A leucine near the end of a helix stands out in this binding site, a greasy side chain beside loops rich in glycine. It belongs to the target, a WHG domain-containing protein from Sphaerotilaceae, and the binder facing it is a nanobody. Every structure and binding outcome here is computed, and none is measured.

The target sequence: GEAATLRSAANAFFGFYRENPRDLDLGFYLFQGLQPRGLTPQLNEQLNARLRAALAPAQRALAQLGLGERDALAEVTALFAHTVGLLLLSHTGRIRMFHQESQGLFDRYLDALVERALGRTQGAAR

The starting nanobody: QVQLQESGGGLVQAGSSLRLACAATGSLSNLVRMGWYRQAPGKQRGMVAIIFNSGSTHYADSVKGRFTISRDNAKNTVYLQMNSLKPEDTATYYCHAVVRVYPDGLFDNVHYWGQGTQVTVSS

Here is the predicted structure of the unmutated complex.
């Protein structure tokens, strides 16, 4: 179903960066400062395009659950931030001090995301 | 524009069944999903059951195994079969539809609501 499609797309994104730590390090390094060091305009555009393409399946799945374009973009941006944070904690070994696993926390985040997406009703939230 | 008309609510005793119907009319060509939400006095409106245009369904945990959502495409009508009703199911039940539109080159979703039908489950 549509919820399973979101979970599959989100896990593919998460798993790619978990399995490819060099790609995570490059993306994280490029986003750490106010001005990325050593980045040409062409390289920056290429990296941004790759990131947009990697997030697009999750963004489309959020739209299929019923989110408009602005809300789907906001949620996929939050999903990206969550992925980076969890994998950074895992990579540095700091996640062990909380007795957690990054995949488990990501799954709980996805459960909450699905419930939030299906619970949205424009007039009802007021 | 989409209009939604609910029917089938009422007063029943705990353990009974009810079947709600929601007849949809209007422009349904870009339907994303339809569903049922409910609101008890003093509470926020909450999701009960959703059926997507694909036919797949999603249920709130509190109703899984007791409620079933279905759609009759020929009549553009969505049903909620409510079995083993409990007093905590007492609420106004609203039919809801989400339709995709493309204003100004961006897609967005428009939300349509019925007027609601009361379900009261006495102990």
């Amino acid at each position: 179903g549509e919820a399973a499609t979101l979970r599959s797309a989100a896990n593919a994104f998460f798993g790619f960066y978990r399995e490819n730590p060099r790609d995570l390090d490059l993306g994280f390094y490029l986003f750490q400062g106010l001005q990325p060091r050593g980045l040409t305009p062409q390289l920056n555009e290429q990296l941004n395009a790759r990131l947009r393409a990697a997030l697009a399946p999750a963004q489309r799945a959020l739209a299929q659950l019923g989110l408009g374009e602005r809300d789907a973009l906001a949620e996929v941006t939050a999903l990206f931030a969550h992925t980076v944070g969890l994998l950074l904690l895992s990579h540095t070994g700091r996640i062990r001090m909380f007795h957690q696993e990054s995949q488990g926390l990501f799954d709980r985040y996805l459960d909450a995301l699905v419930e939030r997406a299906l619970g949205r009703t424009q007039g009802a939230a007021r | 524009q989409v209009q939604l008309q609910e029917s089938g609510g009422g007063l029943v005793q705990a353990g009974s069944s009810l079947r709600l119907a929601c007849a949809a009319t209007g422009s349904l060509s870009n339907l994303v999903r339809m569903g049922w939400y409910r609101q008890a006095p003093g509470k926020q409106r909450g999701m009960v059951a959703i059926i997507f245009n694909s036919g797949s369904t999603h249920y709130a945990d509190s109703v899984k195994g007791r409620f079933t959502i279905s759609r009759d495409n020929a009549k553009n009508t969505v049903y909620l079969q409510m079995n083993s009703l409990k007093p905590e199911d007492t609420a106004t039940y609203y039919c809801h539809a989400v339709v995709r539109v493309y204003p100004d080159g961006l897609f967005d979703n428009v939300h349509y609501w019925g007027q609601g039908t009361q379900v009261t489950v006495s102990s």

Numbering runs sequentially along each chain, with no antibody scheme. That leucine, target L118, starts out against the nanobody's I50, F52 and H58, while CDR3 lies along target A63 to E69. Each round changes the current lead, the best nanobody so far.

Does predicted binding tighten or loosen after V to N at position 32 and S to Q at position 54? In CDR1, V32 grazes target Q64, L65 and G66; in CDR2, S54 hydrogen-bonds to target E2. It loosens sharply, leaving no reliable pose. Glutamine may be too long to replace serine's bond.

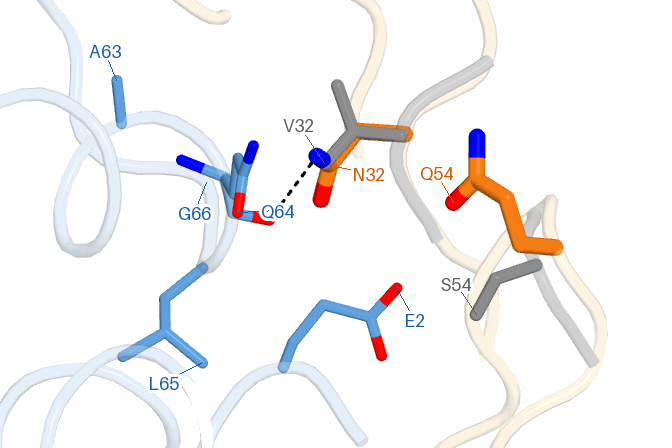
V to N at position 32 and S to Q at position 54 near target E2 and L65, with old side chains gray, new ones orange and target residues blue. Dashes in these pictures mark polar contacts in a single prediction; the description keeps to bonds found in a majority of the models.

Would F to G at position 107 and N to G at position 109 disrupt binding? In CDR3, F107 rests on target A63, G68 and E69, pairing backbones with E69, while N109 bonds to the target backbone at G66 and L67. Yes, predicted binding suffers. Both glycines merely brush the target, and binder R100 stops packing against target A63. The loop probably loses both bulk and stiffness.

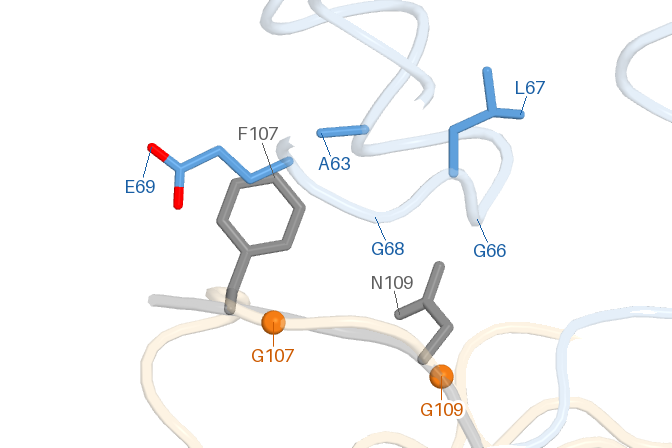
F to G at position 107 and N to G at position 109, beside target A63 and G66 to E69.

Is it a gain or a loss to alter those same contacts with F to W at position 107 and N to L at position 109? A heavy predicted loss, with no convincing pose. Tryptophan may crowd the target loop, and leucine's side chain cannot hydrogen-bond.

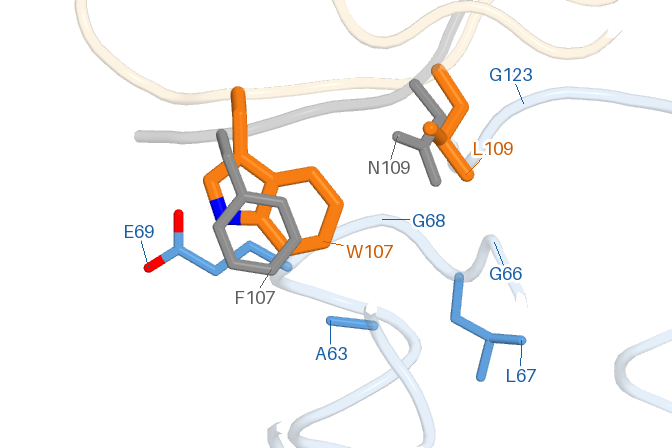
F to W at position 107 and N to L at position 109, near target G66 to E69.

Does the nanobody bind more or less avidly after S to R at position 54 and H to N at position 58? These CDR2 residues meet target E2 and L118, respectively. Far less, by prediction, and no dependable pose emerges. Asparagine may cover the leucine less well than a ring does.

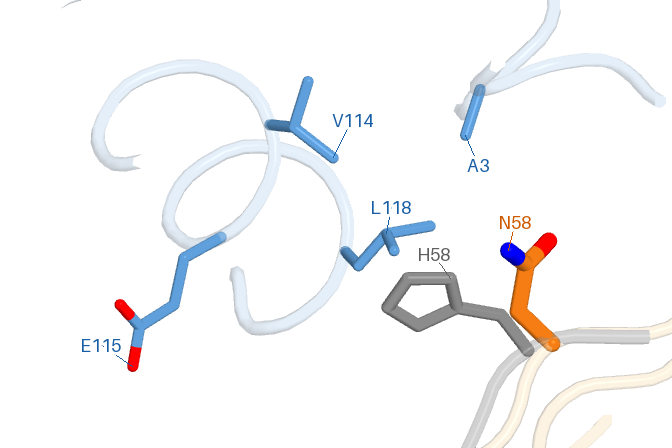
H to N at position 58, near target A3, V114 and L118.

Would H to K at position 58, over target L118, and F to Y at position 107, over target A63, G68 and E69, upset binding? Yes, severely in the model, which cannot place the nanobody with confidence. Lysine's charge or tyrosine's hydroxyl could be costly to bury.

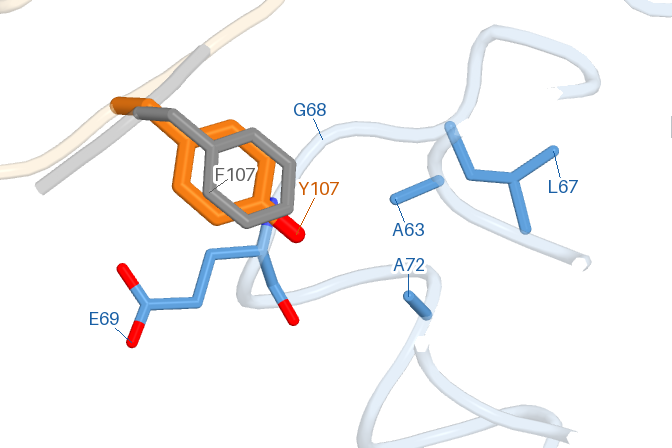
F to Y at position 107, beside target A63, G68 and E69.

Do I to F at position 50 and S to K at position 56 help or hurt? In CDR2, I50 leans on target L118 and S56 hydrogen-bonds to target E2. They hurt predicted binding badly, and the pose becomes uncertain. Both replacements may be too large, even with lysine's charge complementing the glutamate.

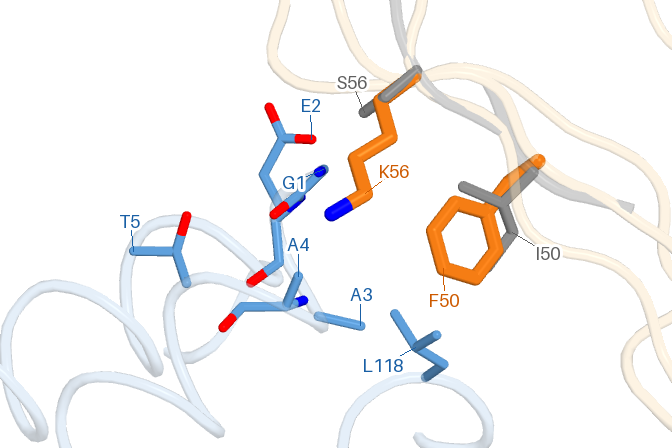
I to F at position 50 and S to K at position 56, laid onto the earlier pose near target E2 and L118.

Is binding stronger or weaker after H to Y at position 58 and L to I at position 106? H58 sits against target L118, and CDR3's L106 skims target E69. Stronger, the prediction says, and this becomes the current lead. Y58 covers target A3 and V114 as well as L118, and I106 settles against target E69, although binder R100 loses its packing on target A63. Fuller nonpolar contact at either position could explain the gain.

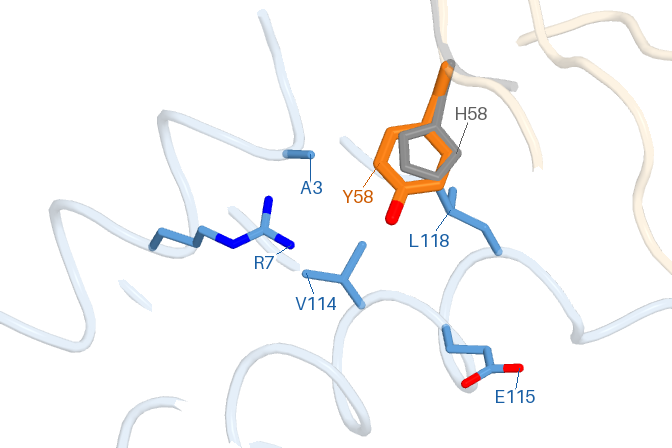
H to Y at position 58, near target A3, V114 and L118.

Would F to I at position 52 and Y to Q at position 58 disturb binding? CDR2's F52 touches target E2, L65 and L118, while Y58 spans target A3, V114 and L118. Yes, predicted binding falls steeply, with no trustworthy pose. Removing both rings probably leaves this greasy surface poorly covered.

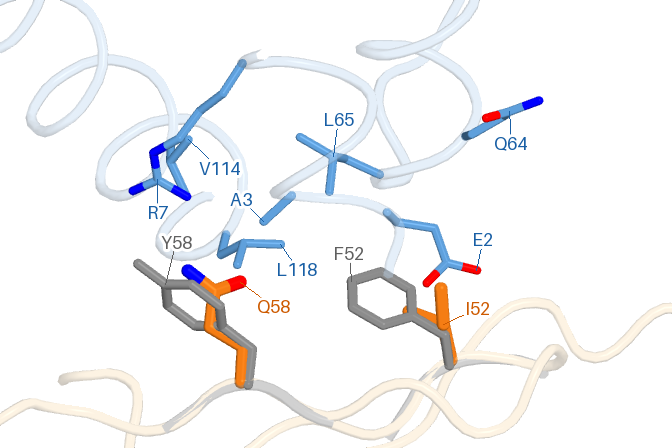
F to I at position 52 and Y to Q at position 58, laid onto the earlier pose near target L65, V114 and L118.

Are S to R at position 54 and F to V at position 107 a gain or a loss? S54 bonds to target E2, and F107 lies across target A63, G68 and E69. A predicted loss. R54 hardly reaches the glutamate, and V107 holds target E69 through backbone hydrogen bonds but lacks the ring's packing. Those bonds apparently cannot make up for the missing side-chain contacts.

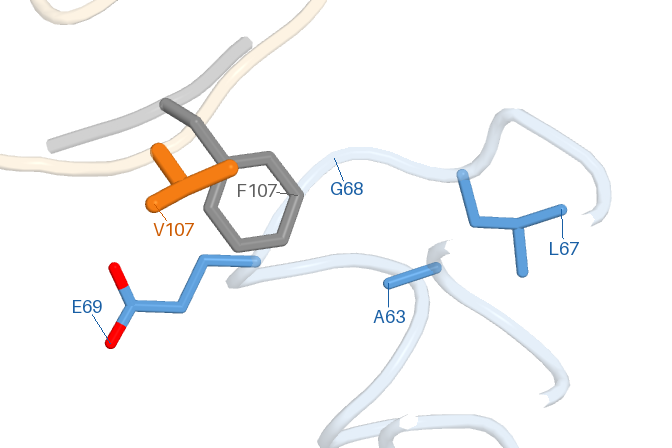
F to V at position 107, beside target A63, G68 and E69.

Does the grip tighten or slacken after V to L at position 98 and I to Y at position 106? In CDR3, V98 just reaches target G66, and I106 rests on target E69. It is predicted to tighten, and both changes join the current lead. L98 presses on target G66, Y106 stays against target E69, and binder R33 gains a bond to the backbone of target A117. Leucine's extra length may fill space that the glycine leaves open, though tyrosine could contribute too.

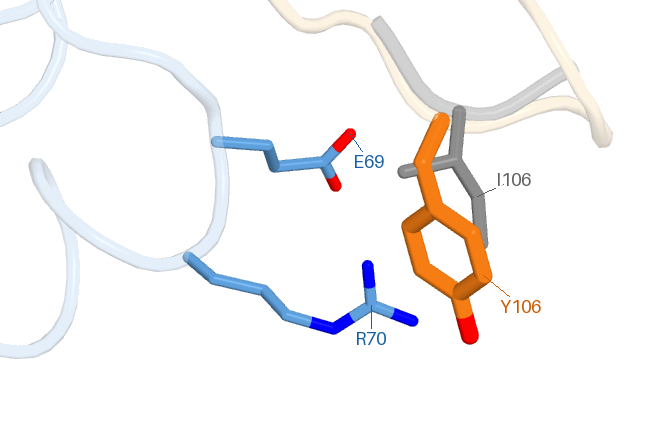
I to Y at position 106, beside target E69 and R70.

Would N to V at position 109 and V to A at position 110 disrupt binding? N109 now bonds to the backbone of target G66, while V110 has no lasting target contact. Yes, predicted binding is much poorer. V109 only grazes the target loop, and A110 makes no steady contact. Binder Y58 slips off target V114, and binder F107 loses target G68 and a backbone bond to E69, despite new bonds from binder R33 and Y58. Perhaps V110 supports CDR3's shape.

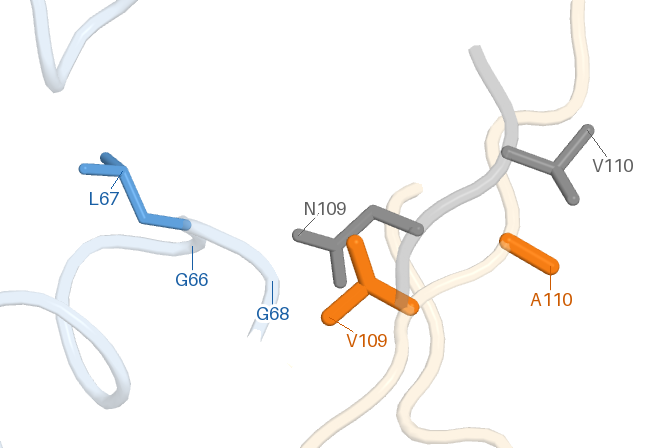
N to V at position 109 and V to A at position 110, near target G66, L67 and G68.

Is it a step forward or back to make F to Q at position 52, against target E2, L65 and L118, and L to F at position 98, against target G66? A long step back for predicted binding, without a credible pose. Glutamine may be too polar for the leucines, or phenylalanine too bulky beside the glycine.

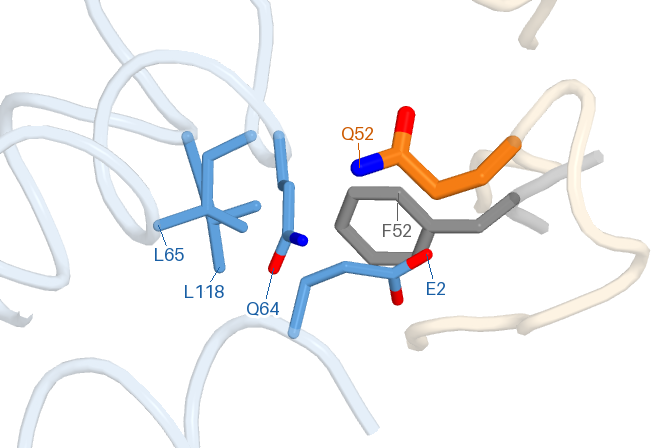
F to Q at position 52, near target E2, L65 and L118.

Is binding more or less avid after R to N at position 33 and S to K at position 54? CDR1's R33 bonds to the target backbone at L65 and A117 and lies against L118; S54 bonds to target E2. Much less, in a prediction that yields no firm pose. Asparagine is probably too short to bridge those stretches of backbone, though lysine may share the blame.

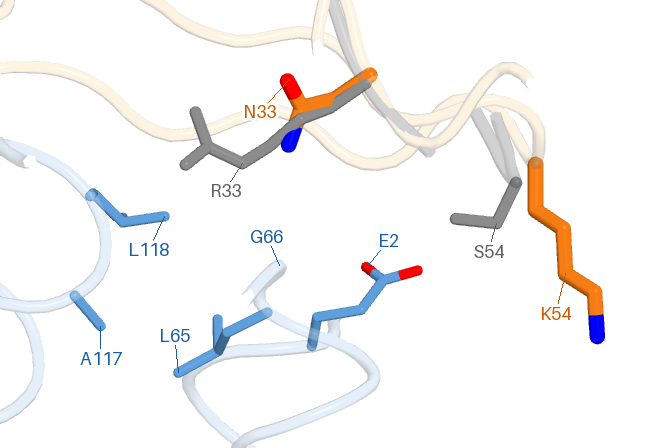
R to N at position 33 and S to K at position 54, laid onto the earlier pose near target E2, L65 and A117.

Would Y to D at position 58, over target A3, V114 and L118, and Y to R at position 106, against target E69, impair binding? Yes, greatly, as modelled. D58 forms a salt bridge with target R120, and R106 still meets target E69, but binder Y37, F52 and H111 lose contacts with target T121, L118 and Q122, respectively. A charge pair seems a poor trade for nonpolar cover.

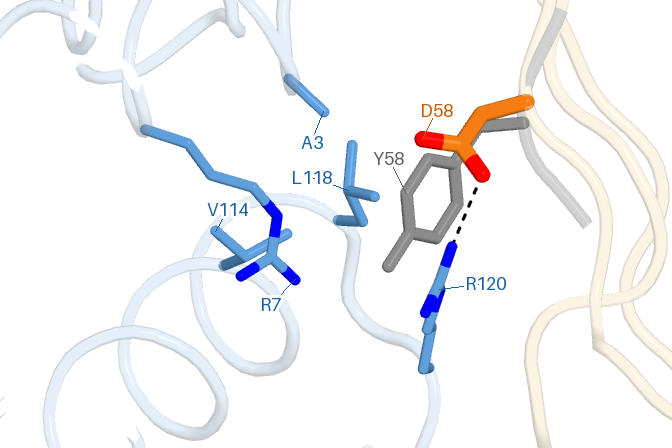
Y to D at position 58, near target V114, L118 and R120.

Do Y to E at position 58 and R to K at position 100 bring a gain or a loss? Y58 covers the same nonpolar patch, and CDR3's R100 bonds to the target backbone at A63 and L67. A large predicted loss. E58 keeps only target L118, K100 makes no stable contact, and binder Y106 and F107 lose packing. Glutamate likely suits the patch poorly, and lysine lacks arginine's broad hydrogen-bonding tip.

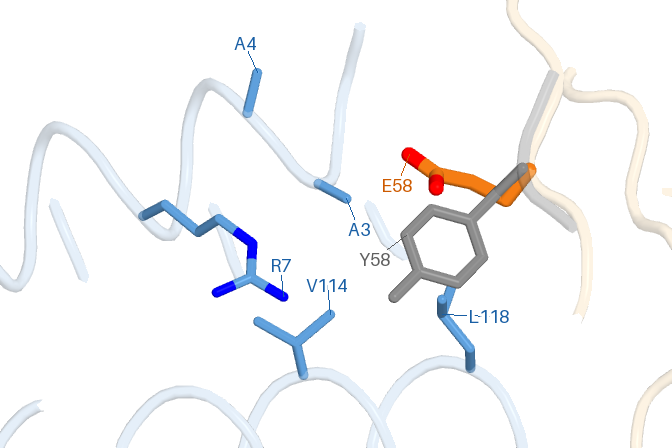
Y to E at position 58, near target A3, V114 and L118.

Does binding strengthen or weaken after P to V at position 103 and N to V at position 109? CDR3's P103 has no steady partner on the target, and N109 bonds to the backbone of target G66. It is predicted to strengthen, giving a new current lead. V109 packs against target G68, while V103 has no lasting contact. Binder F52 loses its packing on target L118, and binder R100 and H111 lose bonds to target L67 and Q122, so contacts alone do not explain the gain. Since V109 fared badly alongside A110, its companion change appears to matter.

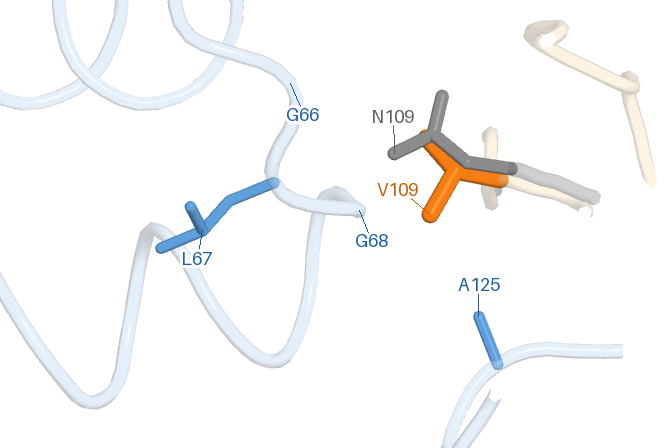
N to V at position 109, beside target G66, L67 and G68.

That design is the best overall, with a confidently modelled interface and far better predicted binding than the start. It carries Y58, L98, V103, Y106 and V109.

Its sequence: QVQLQESGGGLVQAGSSLRLACAATGSLSNLVRMGWYRQAPGKQRGMVAIIFNSGSTYYADSVKGRFTISRDNAKNTVYLQMNSLKPEDTATYYCHALVRVYVDGYFDVVHYWGQGTQVTVSS

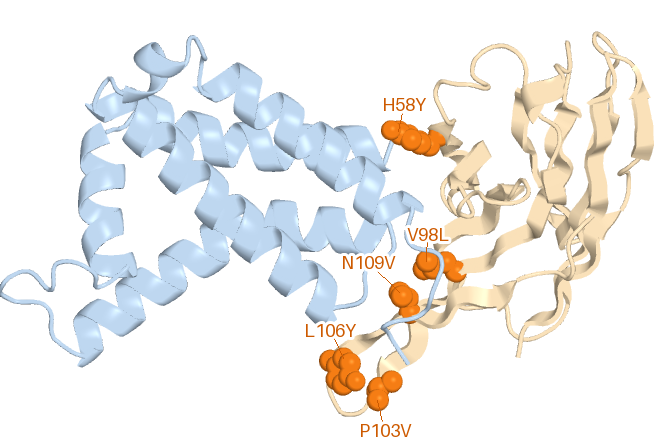
The final complex, with the target pale blue, the nanobody pale orange and the side chains that differ from the start as orange spheres.

What does this target want? Changes came in pairs, so single-position lessons are inferences. The predictions favor aromatic and nonpolar cover on its helices: binder Y58 over target A3, V114 and L118, with binder I50 on target L118 and binder F52 on target L65. Along target A63 to R70, they favor phenylalanine at binder position 107, tyrosine at 106, and the aliphatic L98 and V109, accompanied by V103 and V110.

They also favor keeping the polar anchors: small serines at binder positions 54 and 56 for target E2, and long arginines at 33 and 100 for the target backbone. Framework Y37, R45 and W113 meet target T121 but remain untested. The changes to avoid, by these predictions, are charged or amide side chains at 58, longer ones at 54 or 56, losing the ring at 52, and either shrinking or enlarging F107.